Engineer: The surface this binder covers is a largely helical, hydrophobic stretch of a DUF1266 domain-containing protein from Xenorhabdus szentirmaii, with charged residues around its edge.

The target is: MRDELSELSKLEFDEMLAGIQQSDMNESDKQETIWRYTMMYNNENDIQNIQYLAWDYVRFSMLCLNGCKLQYISEQEAKNWTLMLAPLLRRIYGGWDNLWYHFALTRWFWASTDEDWAECQMEYVNIIRALLNDENSPANAVDWNSDLPPIETHSFSQALTEVLAKQNPEIDFNEVHGAIREQVRADEL

The starting binder, our current lead, is: MKNIATKFFALLPIIYLAIDLPAKGGKKMIEKLKKKLKESGSNSPITKFLLKLLEKIEKEHEDDDDEDEEEDEELEEEFENIVDFFIEQ

Folding the sequences together gives this model.
């Protein structure tokens, strides 16, 4: 929907909002929808350029952790499933701070009903700084560019790329897929 | 590089805890997670860090009313799983 909103003239956008206001939705849902479309149309906080992979990936890691705790998968399987996207994350995000900021901004955009990002941004930024700067933080034990074990990418990478392409249409997964294969080949050399 | 893979995996749930707990958690949930960490007996750096994080969250939200305890049970399990994972590391 972001591409469709960004192409509307102001008049077309105002007509769309009026249509939502006149719809059969309950009033709370109308106001939330109007707020969210307005944030997207105005490109508030650069939301039109957000990389949603941070949201999907963090949520996927939580599914893997929960699956491990419910004994559907082993801890090693949970780690392997989670880590297969690490090369992709490294190409999209510039570091732990960038990944975490995109996650927080995505949560604000989808979980807020009328909250101003400026009002909650400082809390999230302070938390991210604490995660990065505290001597006891696990982020000090793992550099963003740390070497990771090779992954088995042939058939799994193709299946995962198809799922990610469906959920993240803004990313050119043909370029990403090639980059993942190059990283695997370089690790072999 | 098994240890690096484990640590990379571990950092992803931390952002979930750090961002979603302040947004959706309540004082009772924060207190329960602190109790779990304290009762673990762990003095590890990650346990110290998590306690410090939870205390920071608690302080920033000390005036909030958190009345959605029935909706919190499923969310509580997610946060408890994160804390358990770090205790086990």
């Amino acid at each position: 929907m972001r591409d469709e909103l960004s192409e509307l003239s102001k008049l077309e956008f105002d007509e769309m909002l009026a249509g939502i206001q006149q719809s059969d939705m309950n009033e709370s849902d109308k106001q939330e929808t109007i707020w969210r479309y307005t944030m997207m149309y105005n490109n508030e906080n650069d939301i039109q350029n957000i990389q949603y992979l941070a949201w999907d990936y963090v949520r996927f890691s939580m599914l893997c952790l929960n699956g491990c705790k419910l004994q559907y998968i082993s801890e090693q399987e949970a780690k392997n499933w989670t880590l297969m996207l690490a090369p992709l994350l490294r190409r999209i995000y510039g570091g732990w701070d960038n990944l975490w900021y995109h996650f927080a901004l995505t949560r604000w955009f989808w979980a807020s009903t009328d909250e101003d990002w400026a009002e909650c941004q400082m809390e999230y930024v302070n938390i991210i700084r604490a995660l990065l700067n505290d001597e006891n933080s696990p982020a000090n034990a793992v550099d963003w560019n740390s070497d990771l074990p090779p992954i088995e990418t042939h058939s799994f990478s193709q299946a995962l790329t198809e799922v990610l392409a469906k959920q993240n249409p803004e990313i050119d997964f043909n370029e990403v897929h090639g980059a993942i294969r190059e990283q695997v080949r370089a690790d072999e050399l | 590089m098994k240890n690096i893979a484990t640590k990379f995996f571990a950092l992803l749930p931390i952002i979930y805890l750090a961002i979603d707990l302040p947004a959706k958690g309540g004082k009772k949930m924060i207190e329960k997670l602190k109790k779990k960490l304290k009762e673990s007996g762990s003095n590890s750096p990650i346990t110290k860090f998590l306690l410090k994080l939870l205390e920071k969250i608690e302080k920033e939200h000390e005036d909030d009313d958190d009345e959605d305890e029935e909706e919190d049970e499923e969310l509580e399990e997610e946060f408890e799983n994160i804390v358990d994972f770090f205790i086990e590391q």

Analyst: The binder lays its first helix along that surface, flanked by its third and fourth. All structures and binding changes here are computed predictions, not observations.

Engineer: How would you rate F8L, F49T and E88G as changes to the binder?

Analyst: Very harmful, the prediction says. F8 lies against the target's L83, A86, W96 and L148, F49 covers its L131 and P138, and E88 pairs with its K69. Smaller side chains may sacrifice these contacts, but the new complex is too uncertain to tell.

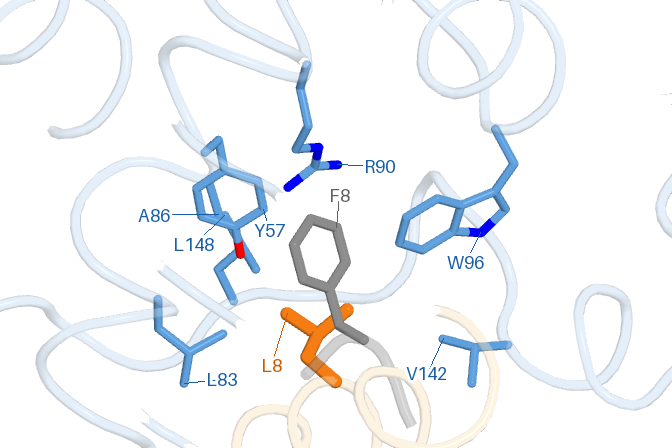
F8L near the target's L83, W96 and L148, with the old side chain gray, the new one orange and target residues blue. These views use one predicted model apiece and draw its polar contacts as dashes; the description keeps to bonds found in a majority of the models.

Engineer: True or false: with F8Y, K48R and F49M, predicted binding falls below the current lead's.

Analyst: True, far below, with no reliable placement. K48 only grazes the target's N136, so I suspect the phenylalanines: tyrosine brings a hydroxyl into greasy surroundings, and methionine lacks a flat ring.

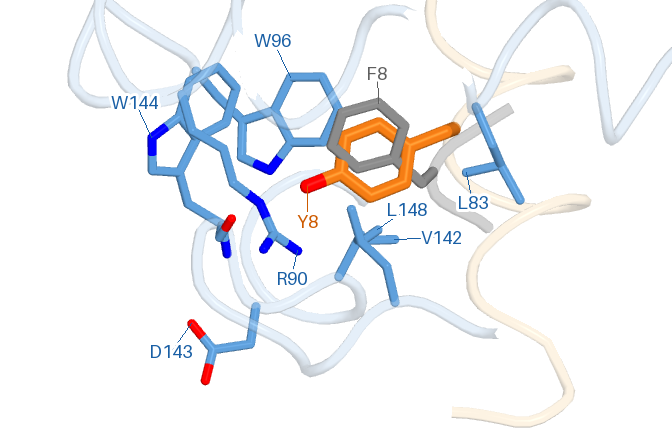
F8Y with the target's L83, R90 and W96.

Engineer: Is the design with F9Y, L11E and I19E stronger or weaker?

Analyst: Much weaker in the prediction, and its position is unresolved. The binder's F9 rests on the target's L65 and T82, L11 on W96 and W100, and I19 on F103 and A104. Burying glutamates there is probably costly.

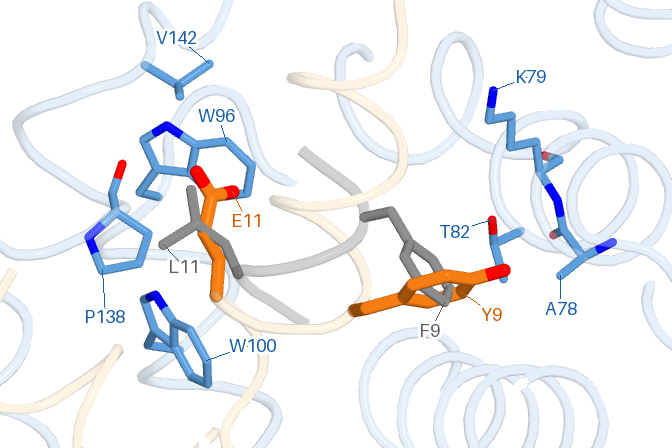
F9Y and L11E by the target's T82, W96 and W100.

Engineer: Does binding survive L12T, I15F and P45L intact?

Analyst: No, it is predicted to weaken. Binder position 12 trades the target's Y57 for V58 and W100. Position 15 leaves V58 and F103 for L131, L132 and A139, while 45 loosens from N136. The first helix may sit less snugly, since its A5 also loses the target's P149.

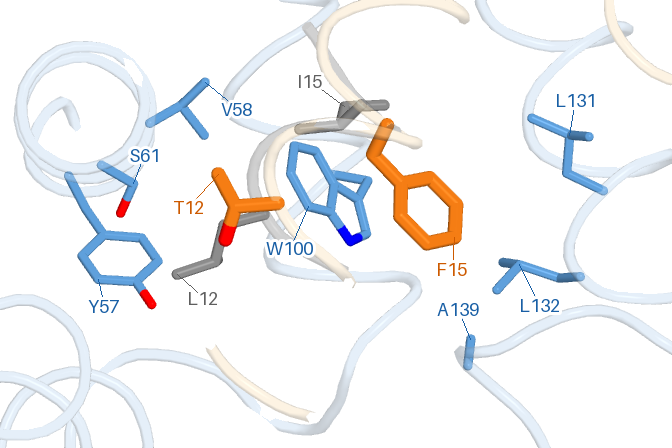
I15F and L12T among the target's V58, W100 and L131.

Engineer: True or false: Y16W with P45S would favor binding.

Analyst: False; they are expected to disfavor it. Y16 meets the target's R59 and M62, and P45 its N136. Tryptophan might be too bulky, but without a dependable structure that is a guess.

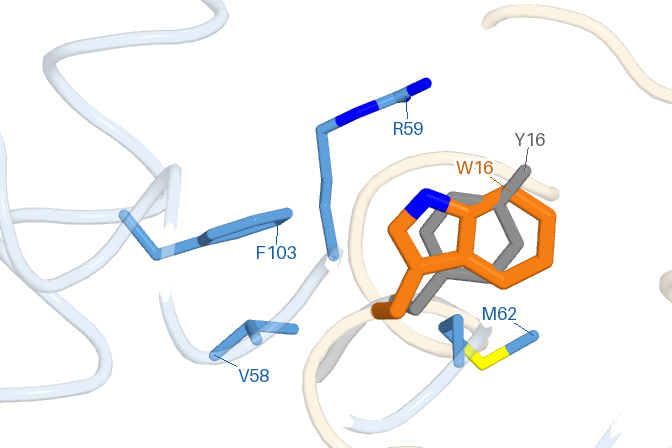
Y16W beside the target's R59 and M62.

Engineer: Does binding get better or worse with I4N, I15K and A23N?

Analyst: Far worse, by prediction, with no trustworthy arrangement. I4 and A23 hardly reach the target, whereas I15 nestles among its V58, W100 and F103. A charge in that hydrophobic site is the likeliest problem.

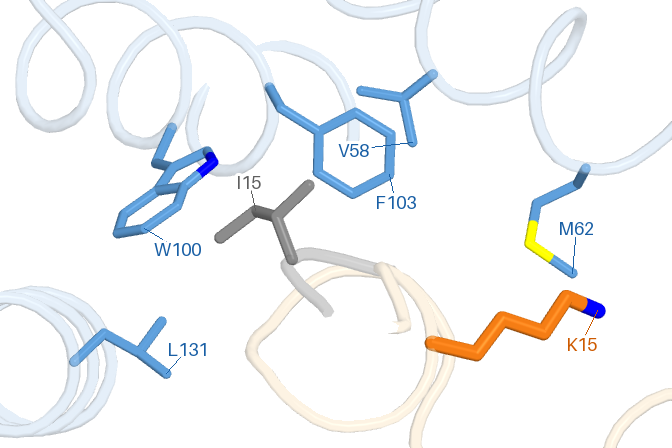
I15K, laid onto the earlier design's pose, near the target's V58, W100 and F103.

Engineer: How would you rate A18S with I19V?

Analyst: Beneficial, as modelled, so this becomes the current lead. A18 only skims the target's I127 and L131, while serine hydrogen-bonds to W100 and touches I128. V19 keeps the target's F103, A104 and R107 and adds W100, and the binder's P22 takes over Y124. The helix may settle better, though neither change is tested alone.

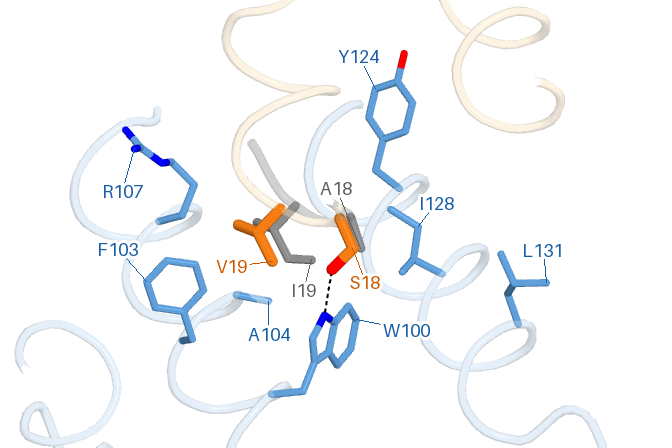
I19V and A18S around the target's W100, F103 and I128.

Engineer: True or false: with L12F, K52R and Q89M, the design binds less well than the current lead.

Analyst: False; predicted binding improves, and all three changes carry forward. F12 keeps the target's Y57 and S61 and reaches T82, L89 and W96, plausibly filling spare room. R52 preserves the salt bridge to the target's D134, and M89 makes no lasting contact.

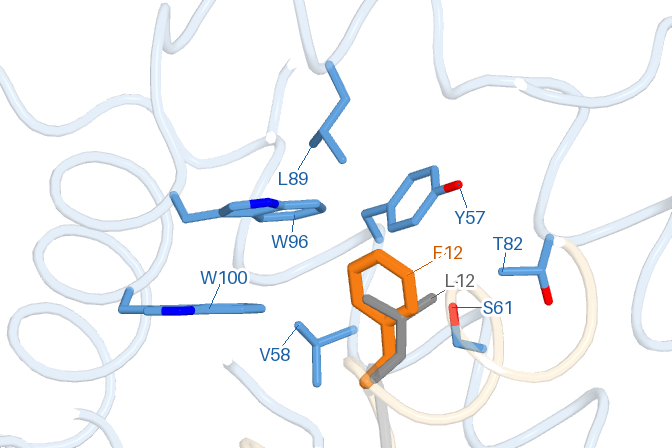
L12F among the target's Y57, T82, L89 and W96.

Engineer: Stronger or weaker with F12L, I15V and I46L?

Analyst: Far weaker, computationally, with no convincing placement. I46 is peripheral, but positions 12 and 15 both shrink, perhaps underfilling the surface around the target's W96 and W100. Leucine at 12 works in earlier leads, so it hardly explains this alone.

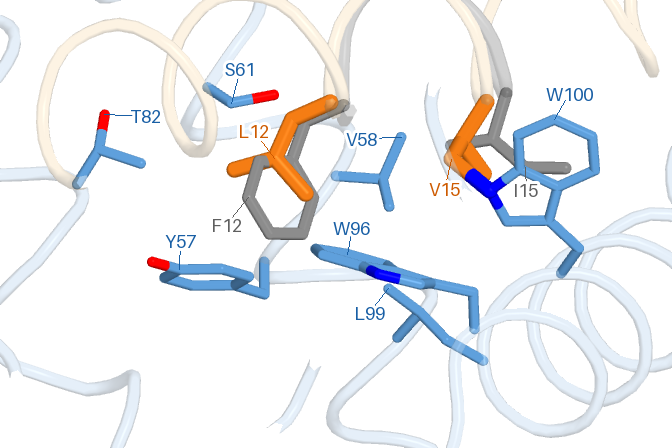
F12L and I15V near the target's Y57, W96 and W100.

Engineer: Does binding hold up under I15V, E60S and F85Q?

Analyst: No, the prediction has it weakening. V15 retains the target's W100 and F103 but swaps V58 for L132. S60 escapes a like charge, the target's E123, yet gives up I127 and a hydrogen bond to N126. Q85 keeps L65 and hydrogen-bonds to E75. Lost packing may outweigh these gains.

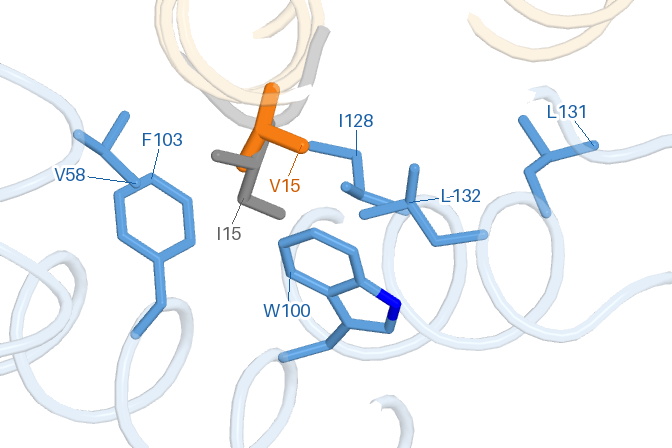
I15V with the target's V58, W100 and L132.

Engineer: True or false: F12L, I46Y and F49Q would favor binding.

Analyst: False; they are predicted to disfavor it heavily, leaving the complex ill-defined. Besides shrinking position 12 and enlarging 46, this puts a polar amide where the binder's F49 covers the target's L131 and P138, probably a poor exchange.

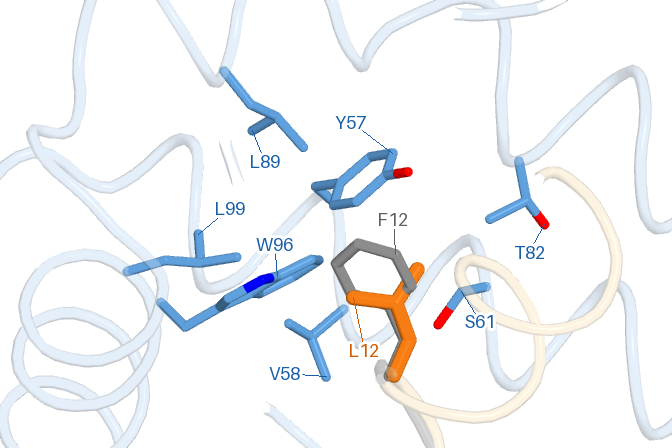
F12L beside the target's Y57, L89 and W96.

Engineer: Better or worse with I15W, S18I and N81E?

Analyst: Much worse, according to the prediction. W15 keeps the target's W100 but abandons V58 and F103 for I128 and L132. I18 touches I128, and E81 gains a salt bridge to K69. The binder's L11, F12 and V19 each lose a partner, suggesting that added bulk displaces the helix.

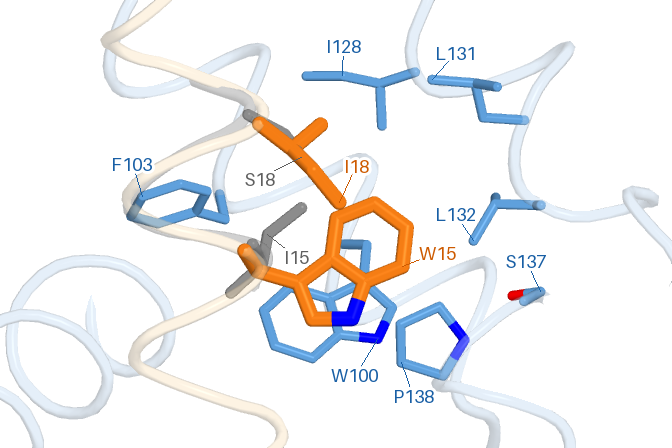
I15W and S18I by the target's W100, I128 and L132.

Engineer: What is your rating of T6Q, S18F and D84E?

Analyst: Predicted to be very harmful. Q6 loses threonine's hydrogen bond to the target's K79, though E84 pairs with K69. F18 presses against I127 and L131, which serine only brushes in the current lead. It may prop the helix up, as the binder's V19 loses A104 and A23 loses R107.

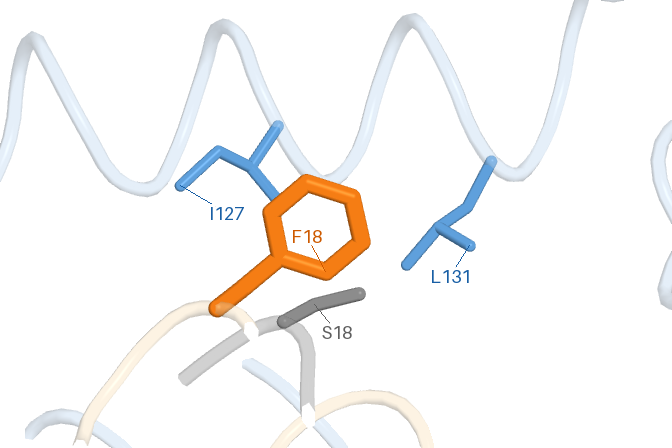
S18F with the target's I127 and L131.

Engineer: True or false: K7Q, F12I and P13N leave binding poorer than the current lead's.

Analyst: False; it is expected to improve, making this the current lead. I12 gives up the target's T82 and L89 but adds V58. N13 keeps L65, leaves M62 and hydrogen-bonds to S61, while Q7 loosens from A141. Removing proline may also steady the helix, though credit cannot be divided.

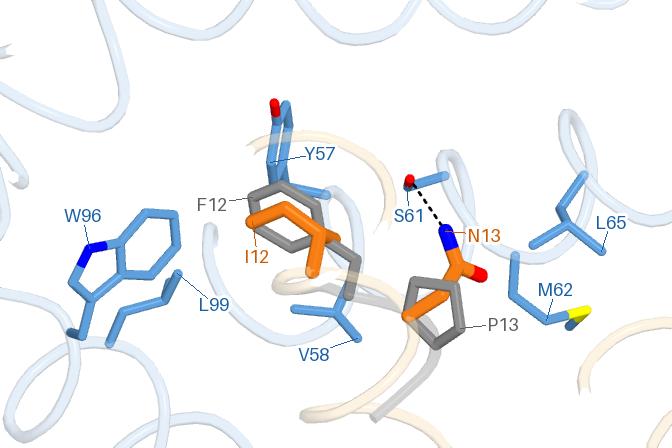
F12I and P13N near the target's V58, S61 and L65.

Engineer: Stronger or weaker with A5E, L75E and E78D?

Analyst: Weaker, as computed. E5 keeps the target's P149, adds L83 and hydrogen-bonds to Q76. D78 keeps M62 and adds N66, and binder position 75 has no stable contact either way. These contacts don't explain the decline.

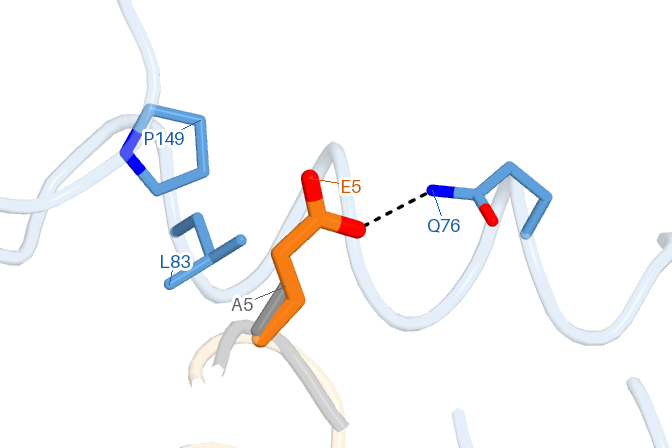
A5E beside the target's Q76, L83 and P149.

Engineer: Which design is best overall?

Analyst: The one carrying K7Q, L12I, P13N, A18S, I19V, K52R and Q89M. It is predicted to bind far better than the start, with a confidently modelled interface.

Its sequence is: MKNIATQFFALINIIYLSVDLPAKGGKKMIEKLKKKLKESGSNSPITKFLLRLLEKIEKEHEDDDDEDEEEDEELEEEFENIVDFFIEM

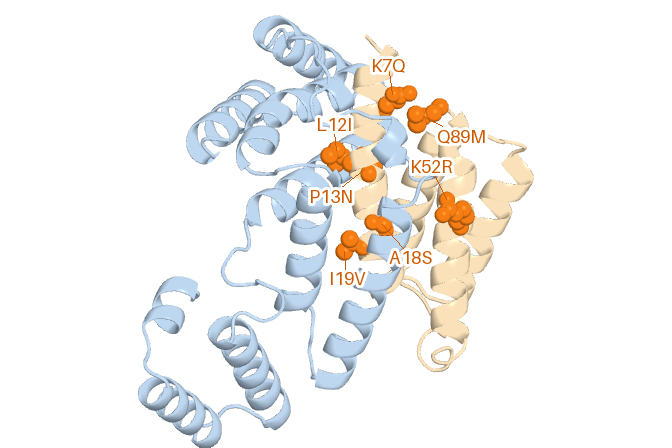
The whole final complex, with the target pale blue, the binder pale orange and side chains that differ from the start as orange spheres.

Engineer: So what does this target want from a binder?

Analyst: The predictions favor a hydrophobic face on the first helix: F8, F9, L11, I12, I15, Y16 and V19, spanning the target's L65, L83, W96, W100 and F103. Position 12 accepts several hydrophobic shapes, but every design replacing I15 fares worse. Small residues suit 18 and 19, and the binder's F49 supplies a ring over the target's L131 and P138.

Polar groups are favored where they have partners. The binder's T6, N13 and S18 hydrogen-bond to the target's K79, S61 and W100, and its D20, R52 and E88 pair with R107, D134 and K69. Avoid charge at binder positions 11, 15 and 19, bulk at 15 and 18, and replacing F8 or F49, and don't expect an edge salt bridge to rescue disturbed packing. Because the changes come in groups, each single-position preference remains an inference.